The target was a recombinase-like domain-containing protein from Hyphomicrobiales.

Target sequence: MSYSYPYLSPHQSRRHEPTQWQIELASAIESIFAKGAQTLDELVDGLNSSRVRPLDGGPWTADKYTKLMRELDA

Starting antibody Fv, numbered sequentially along each chain: VH: EVQLEQSGAELMKPGASVKISCKATGYLFMILFMEWIKQRPGHSLEWIGEILTYNGEAYYNEKVKGKVTFTADASSNTAYMQLSSLTSEDSAVYYCARSDIFRRYWGQGTTLTVSS VL: DIELTQSPATLSVTPGDSVSLSCRASQSSDKHHHWYQQKSHESPRLLIKYASLRQSGIPSRFSGSGSGTDFTLSINSVETEDFGVYFCQQKNGDLKTFGGGTKLDIK

Folding the sequences together gives this model.
């Protein structure tokens, strides 16, 4: 039985809740590392083999991943 | 589980240099940045800067330029912060920290005491 | 530059009380406003990210609200484990700035 996160419609007020995409990305990252990835290039390769895609389209790159992580950082 | 382990307390004289280490265990060292934060006794937290561990690029708070140098060693999963020309103003607890998408991890802190 | 003003500086309460801690930023950071808890002799712990997103493992009695330059951390029914210092933090560009802290003390 899979767990699903609440879906936010485009009409809802802006909130800083985790999106389904962020949840899927985190899960993919954890899986890639569990399989032995140790470098950013290996992570990027794993992400490009997954179903999770950058929000702006195209393949994952080291720069896209790094930029995303810096934007999500507290 | 991810853990950040910092080197032990340091007692230093003014004018010396010290290197504080932060060793990451778990999967995340090579693909993330490592941050450093200073806290003087009874004071707030002060962000010192960060190093991108995958390429070695460092970004420093303007207030610490010339005082601090970050390095990283991928073979030991360890980030380093070197402080130079120590003064009593450098006496503080120094933390390393990093984040993934949802969580933020902190080292246990390294106490530096600079006394004459 | 960015300043974060936290008030009150100290708040003395009895367990079971509900409290609100204020943080006012000199400039908006859009979404990058966060709250930390630091207990004596411990590392800081991230409580609330993006003004209102409670982090995993943080009790539901903690909540955050606010936008723009005015932000609030609320603790409903304070427990003895909640005493310590609370910092707000804001990220503007590459710079991270912390507030001066609010100490939550037992009365």

Every structure, gain, loss and tie described here was computed rather than measured.

## Step 1

Heavy-chain S99E+F102V was combined with light-chain K91Y. Ser99 had hydrogen-bonded to target Asp73, Phe102 had covered target Pro18, Gln22, Ile23 and Ala26, and Lys91 had bonded to target Arg70's backbone. Against the parent sequence, here the starting design, the variant likely lost on binding and was dropped. Its placement was uncertain, though an acid near Asp73 may have been repelled.

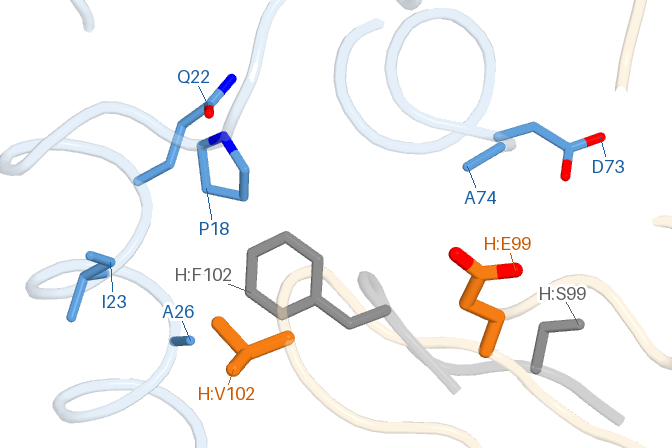
Heavy-chain S99E+F102V near target Pro18, Ala26 and Asp73, with old side chains gray, new ones orange and target residues blue. In every panel, a dashed line is a polar contact in that particular model; only those that persist from model to model count as bonds in the text.

## Step 2

The replacements were heavy-chain L32N+Y59I and light-chain L53W. Leu32 had contacted target Met69, Tyr59 had grazed target Arg70, and Leu53 had met target His16 and Pro18. If they were adopted, the target was predicted to be held about equally tightly, so the parent sequence stayed. Trp53 kept both partners while Asn32 nearly lost its own; a new contact between heavy-chain Tyr54 and target Ala62 perhaps compensated.

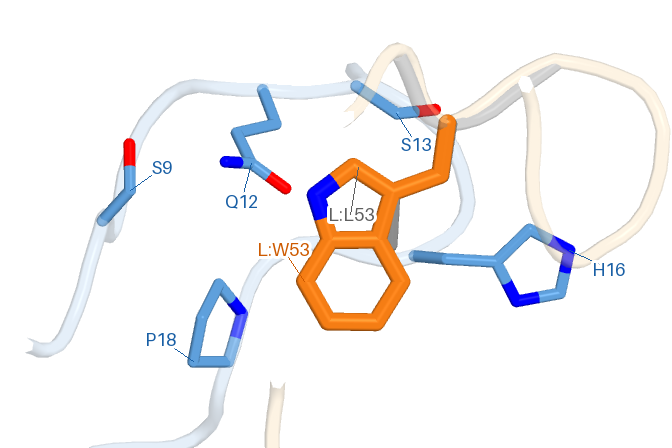
Light-chain L53W beside target His16 and Pro18, with the old binder overlaid on the new pose.

## Step 3

Heavy-chain Y54N+S99T replaced a tyrosine that touched target Leu40 and hydrogen-bonded to target Thr66, along with the serine bonded to target Asp73. Predicted recognition of the target was intact, and the parent sequence remained. Asn54 kept only Leu40, and Thr99 rested against Asp73. Heavy-chain Leu32 gained target Leu40 and Tyr65, possibly offsetting losses nearby.

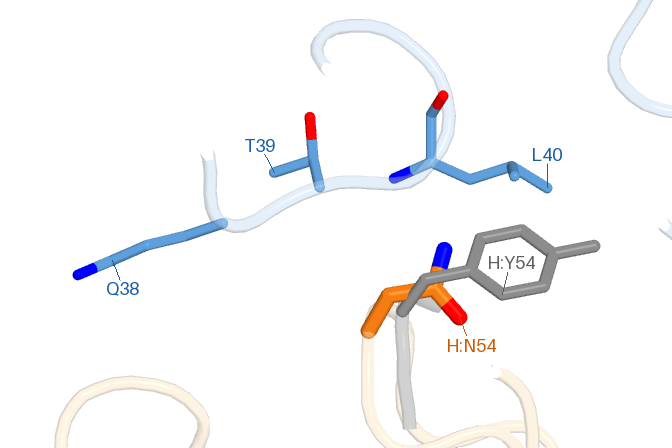
Heavy-chain Y54N near target Thr39 and Leu40, with the old binder overlaid on the new pose.

## Step 4

Heavy-chain Y59F+I101N altered the tyrosine skimming target Arg70 and an isoleucine nestled among target Leu25, Ala26, Met69 and Leu72. Set against the parent sequence, the variant was a roughly equivalent binder in the prediction and was not kept. Without a reliable structure, this was weak evidence that the hydrophobic patch tolerated asparagine.

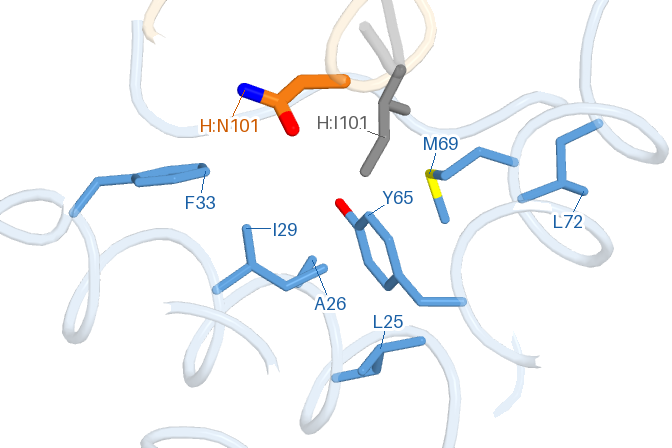
Heavy-chain I101N near target Leu25, Ala26, Met69 and Leu72.

## Step 5

Heavy-chain I31A+R104N accompanied light-chain Y50V. Ile31 had contacted target Phe33, Leu40, Leu43 and Tyr65, Arg104 had formed a salt bridge with target Asp73, and Tyr50 had met target His16 and Leu72's backbone. The predicted hold was looser, and the variant was discarded. Its pose was unresolved; shortening all these side chains together may have removed too much contact.

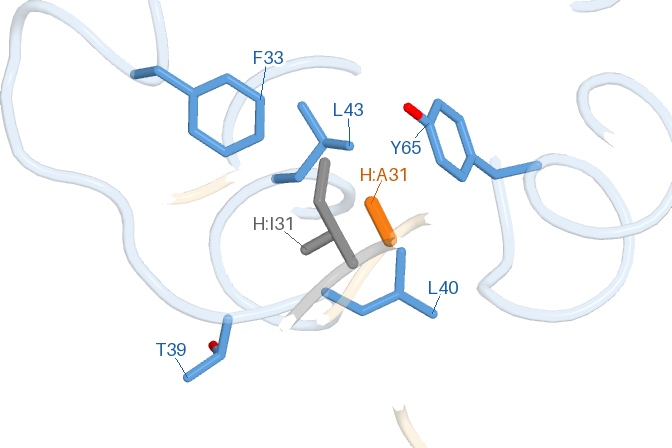
Heavy-chain I31A near target Phe33, Leu40 and Tyr65, with the variant overlaid on the earlier pose.

## Step 6

Heavy-chain L52S and light-chain K91Y replaced a leucine brushing target Arg70 and the lysine bonded to that residue's backbone. Against the parent sequence, the pair likely lost on binding and was set aside. No dependable pose emerged. K91Y had also appeared in step 1, hinting that the lysine mattered, although it was never replaced alone.

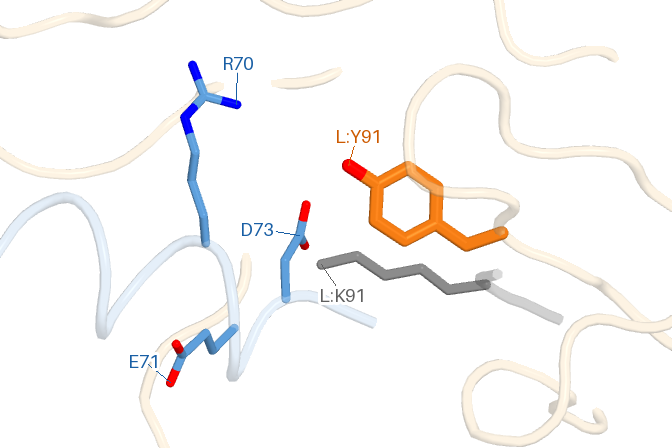
Light-chain K91Y near target Arg70, Glu71 and Asp73.

## Step 7

Heavy-chain L32F joined light-chain H32K+L53Y. Leu32 had touched target Met69, His32 had grazed target Glu71 and Asp73, and Leu53 had met target His16 and Pro18. With these adopted, the target was expected to be held more tightly, and the variant became the parent sequence.

In a shifted pose, Phe32 kept Met69, Tyr53 kept Pro18, and Lys32 hydrogen-bonded to the backbones of Glu71 and Asp73. Heavy-chain Glu35 moved away from Asp73, though heavy-chain Glu50 lost its salt bridge to target Arg70. A lysine plausibly suited this acidic stretch, but its contribution was not isolated.

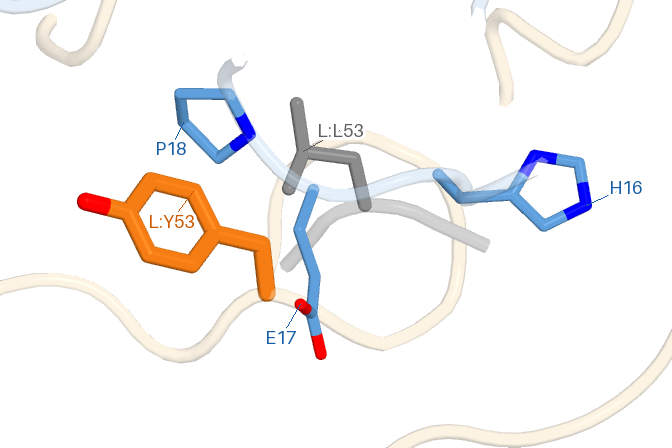
Light-chain L53Y beside target His16, Glu17 and Pro18.

## Step 8

Heavy-chain L28I+F33P+R104K came next. Leu28 and Arg104 now only skimmed target Phe33 and Ala74, respectively, while heavy-chain Phe33 lay against target Arg70 and Asp73. Predicted recognition was better, and all the replacements were carried forward.

The pose moved again. Ile28 reached target Phe33, Gln38 and Thr39, Pro33 met target Met69 and Arg70, and Lys104 bonded to Ala74's backbone. Heavy-chain Glu50 regained its salt bridge. Together, these contacts probably outweighed the return of heavy-chain Glu35 toward Asp73.

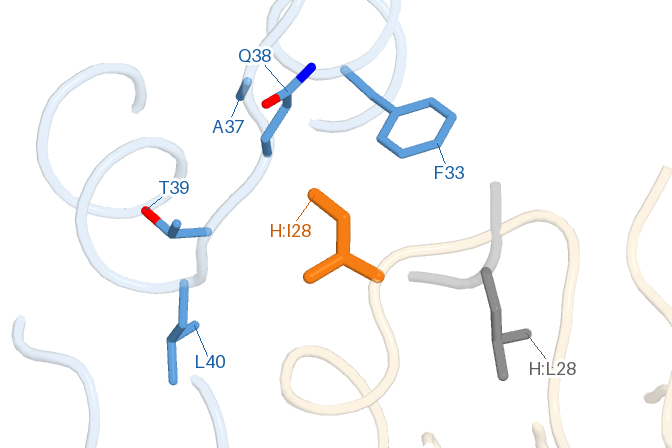
Heavy-chain L28I beside target Phe33, Gln38 and Thr39, with the old binder overlaid on the new pose.

## Step 9

Heavy-chain I31A+D100S replaced an isoleucine touching target Leu40, Leu43 and Tyr65, and an aspartate with no stable partner. Set against the parent sequence, the variant was predicted to be a far stronger binder and took its place.

Ala31 retained only the position's backbone hydrogen bond to Tyr65, and Ser100 brushed target Leu72 and Asp73. Heavy-chain Ile28 gained target Ala37, and heavy-chain Phe32 gained target Phe33. The smaller residue may have let the loop settle, while removing an acid may have eased repulsion. I31A had different companions and a different parent in step 5, so neither result belonged to it alone.

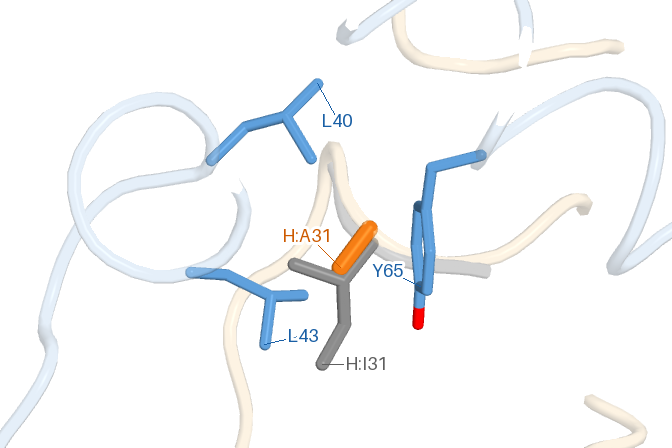
Heavy-chain I31A near target Leu40, Leu43 and Tyr65.

## Step 10

Heavy-chain M30A+Y59D+S99K changed residues resting on target Leu40, Arg70 and Asp73, respectively. The computed hold was much looser, and the variant was dropped. Lys99 bonded to the backbones of target Arg70 and Leu72, but Ala30 scarcely reached Leu40 and Asp59 had no lasting partner. The added hydrogen bonds apparently could not make up for lost packing.

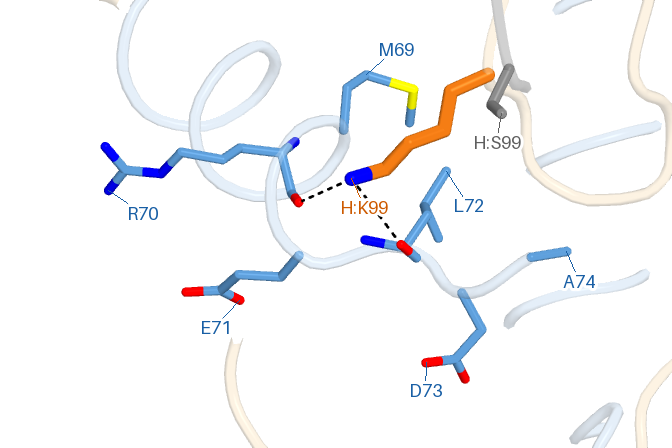
Heavy-chain S99K near target Arg70, Leu72 and Asp73.

## Step 11

In heavy-chain I28V+F32I, the old Ile28 had spanned target Phe33, Ala37, Gln38 and Thr39, and Phe32 had contacted target Phe33 and Met69. Against the parent sequence, the pair likely lost heavily on binding and was rejected. Val28 missed Ala37, Ile32 merely grazed target Tyr65, and heavy-chain Ala31 lost its backbone bond. The smaller side chains seemed to underfill this surface.

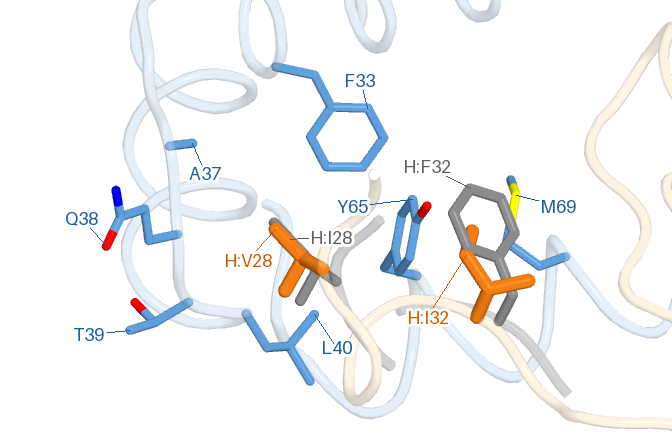
Heavy-chain I28V+F32I near target Phe33, Ala37, Tyr65 and Met69.

## Step 12

Heavy-chain Y54M+S99R was combined with light-chain Y53M. Tyr54 had touched target Leu40 and Ala62, Ser99 target Asp73, and Tyr53 target Pro18. If these were adopted, the target was predicted to be held more weakly, so the parent sequence stayed.

Met54 lay on target Leu40, Tyr65 and Thr66, Arg99 bonded to the target backbone around Arg70, and Met53 moved to target His16. The pose shifted, costing heavy-chain Ile28 and Phe32 contacts that may have mattered more.

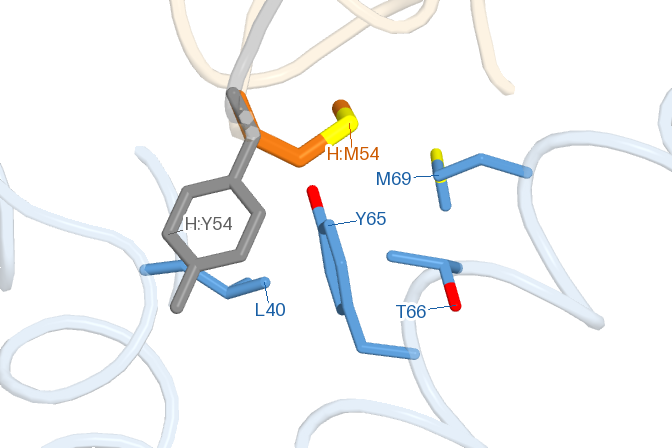
Heavy-chain Y54M beside target Leu40, Tyr65 and Thr66, with the old binder overlaid on the new pose.

## Step 13

Heavy-chain L52I+N55S replaced a leucine against target Thr66 and Arg70 and an asparagine just reaching target Asp63. Predicted recognition was better, and the variant became the parent sequence. Ile52 contacted target Lys67 and Arg70, while Ser55 had no regular partner. Isoleucine may have fitted the aliphatic stems of those basic residues, but the contacts did not clearly explain the gain.

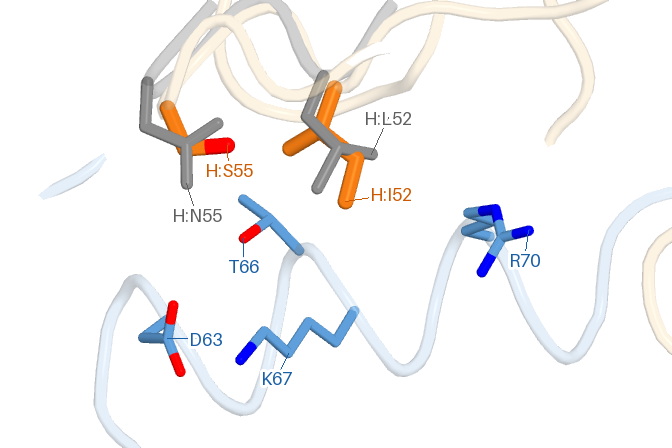
Heavy-chain L52I+N55S near target Asp63, Thr66, Lys67 and Arg70.

## Step 14

Heavy-chain A31L+S100E accompanied light-chain D30S. Ala31 had bonded through its backbone to target Tyr65, Ser100 had brushed target Leu72 and Asp73, and Asp30 had skimmed target Arg15 and Glu17. The variant was a far weaker predicted binder than the parent sequence and was discarded.

Leu31 added contacts with target Phe33, Leu40, Leu43 and Tyr65, yet its heavy-chain neighbors Ile28, Met30 and Phe32 all lost some. Glu100 approached target Glu30, and Ser30 was unengaged. Mirroring step 9, the result suggested crowding at position 31, repulsion at 100, or both.

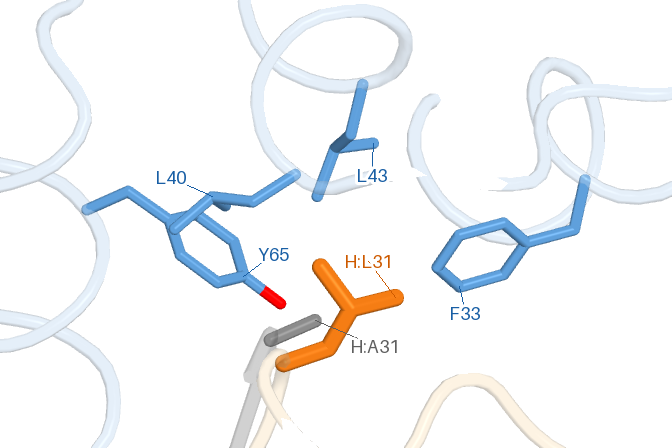
Heavy-chain A31L among target Phe33, Leu40, Leu43 and Tyr65.

## Step 15

Heavy-chain S100P+I101R altered the serine skimming target Leu72 and Asp73 and the isoleucine among target Leu25, Ala26, Met69 and Leu72. The predicted hold was much looser, and neither replacement was kept. Both new residues lacked stable contacts, and heavy-chain Phe102 lost target Pro18. A long, charged side chain probably suited the patch poorly, and proline may have distorted the loop.

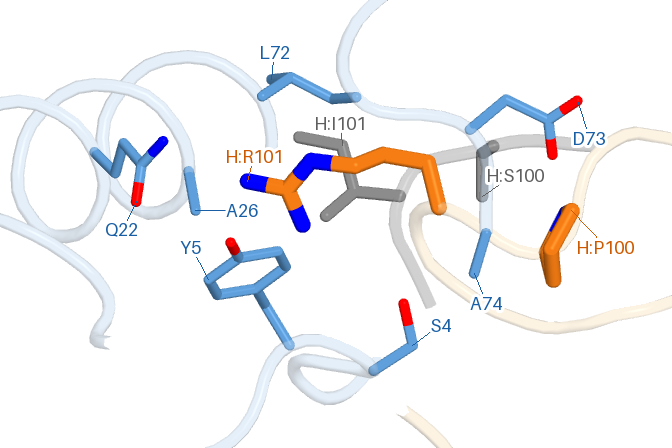
Heavy-chain S100P+I101R near target Gln22, Ala26 and Leu72.

## Step 16

Heavy-chain F32S joined light-chain Y50L+Y53F. Phe32 had contacted target Phe33 and Met69, Tyr50 target Glu17 and Pro18, and Tyr53 target Pro18. Against the parent sequence, the variant likely lost by a wide margin and was dropped. Ser32 disengaged, Leu50 moved to target His16, and Phe53 kept Pro18. As in step 11, heavy-chain Ala31 lost its backbone bond, suggesting that Phe32 supported this loop arrangement.

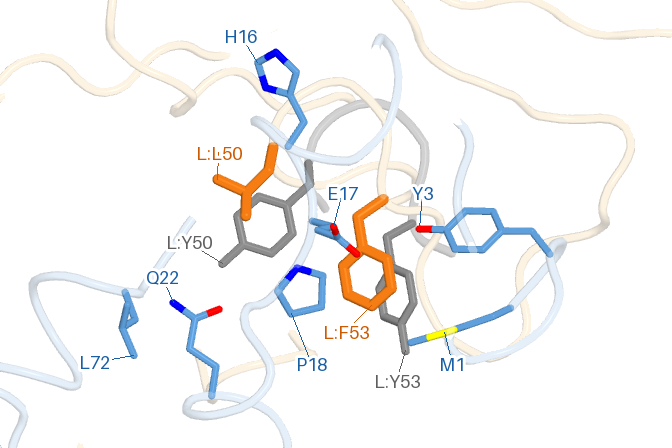
Light-chain Y50L+Y53F near target His16, Glu17 and Pro18.

## Step 17

Heavy-chain E57R and light-chain H34Y replaced a glutamate grazing target Lys67 and a histidine against target Ala74. If they were adopted, the target was expected to be held more weakly, so the parent sequence remained. Arg57 found no partner, and heavy-chain Ile52 lost Lys67, perhaps because arginine repelled that lysine. Tyr34 kept Ala74 but may have crowded out light-chain Lys49, which lost its packing there.

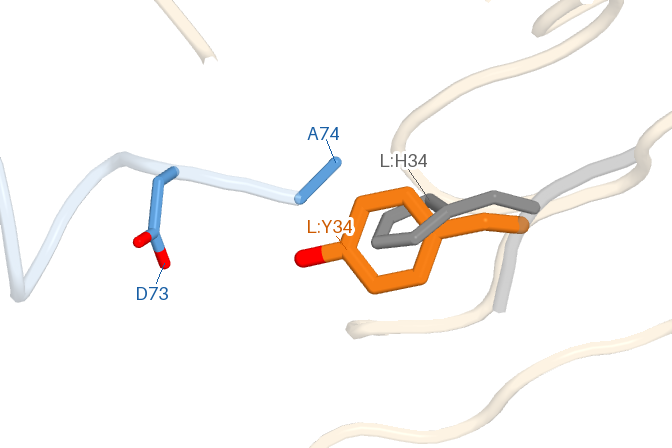
Light-chain H34Y beside target Asp73 and Ala74.

## Step 18

Heavy-chain Y59I+S99K+F102S changed Tyr59 on target Arg70, Ser99 on target Asp73, and Phe102 on target Pro18, Gln22, Ile23 and Ala26. Predicted recognition was far poorer, and the variant was rejected. Lys99 formed a salt bridge with Asp73, but Ile59 and Ser102 made no lasting contacts. Losing the aromatic packing probably cost more than the charge pair supplied.

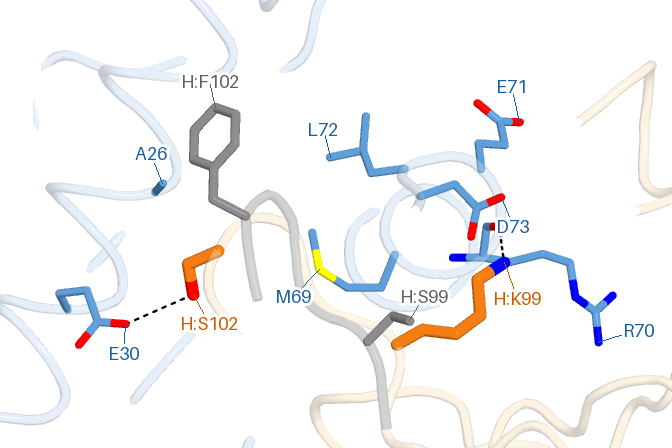
Heavy-chain S99K+F102S near target Ala26, Glu30 and Asp73.

## What the predictions favored

The best design came from step 13 and was predicted to bind far better than the start, with a confidently modelled interface. It carried heavy-chain L28I+I31A+L32F+F33P+L52I+N55S+D100S+R104K and light-chain H32K+L53Y.

Final sequence: VH: EVQLEQSGAELMKPGASVKISCKATGYIFMAFPMEWIKQRPGHSLEWIGEIITYSGEAYYNEKVKGKVTFTADASSNTAYMQLSSLTSEDSAVYYCARSSIFRKYWGQGTTLTVSS VL: DIELTQSPATLSVTPGDSVSLSCRASQSSDKKHHWYQQKSHESPRLLIKYASYRQSGIPSRFSGSGSGTDFTLSINSVETEDFGVYFCQQKNGDLKTFGGGTKLDIK

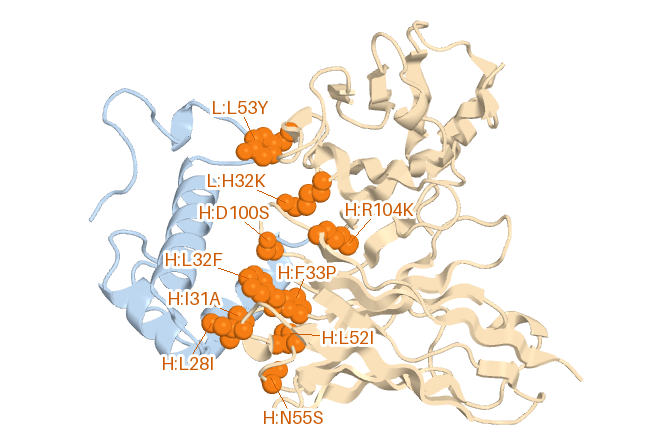
The final complex, with the target pale blue, the binder pale orange and side chains that differ from the start as orange spheres.

Because replacements always came in groups, preferences at single positions remained inferences. Around target Phe33, Leu40 and Met69, the predictions favored hydrophobic heavy-chain Ile28, Met30, Phe32 and Pro33, with a small Ala31 among them. Heavy-chain Ile101 and Phe102 covered the nonpolar surface around target Ala26, and light-chain Tyr50 and Tyr53 lay against target Pro18.

Target Arg70 was met by packing from heavy-chain Ile52 and Tyr59 and by salt bridges from heavy-chain Glu50 and light-chain Asp94. Target Asp73 and Ala74 suited basic, hydrogen-bonding side chains: light-chain Lys91 and Lys96 and heavy-chain Lys104. Light-chain Lys32 ended up paired with target Glu17.

In the heavy chain, the predictions favored small, neutral residues at 99 and 100. They argued against charges at 99 to 101, bulk at 31, and giving up the aromatic rings at 32 and 102, even when a variant gained new contacts elsewhere.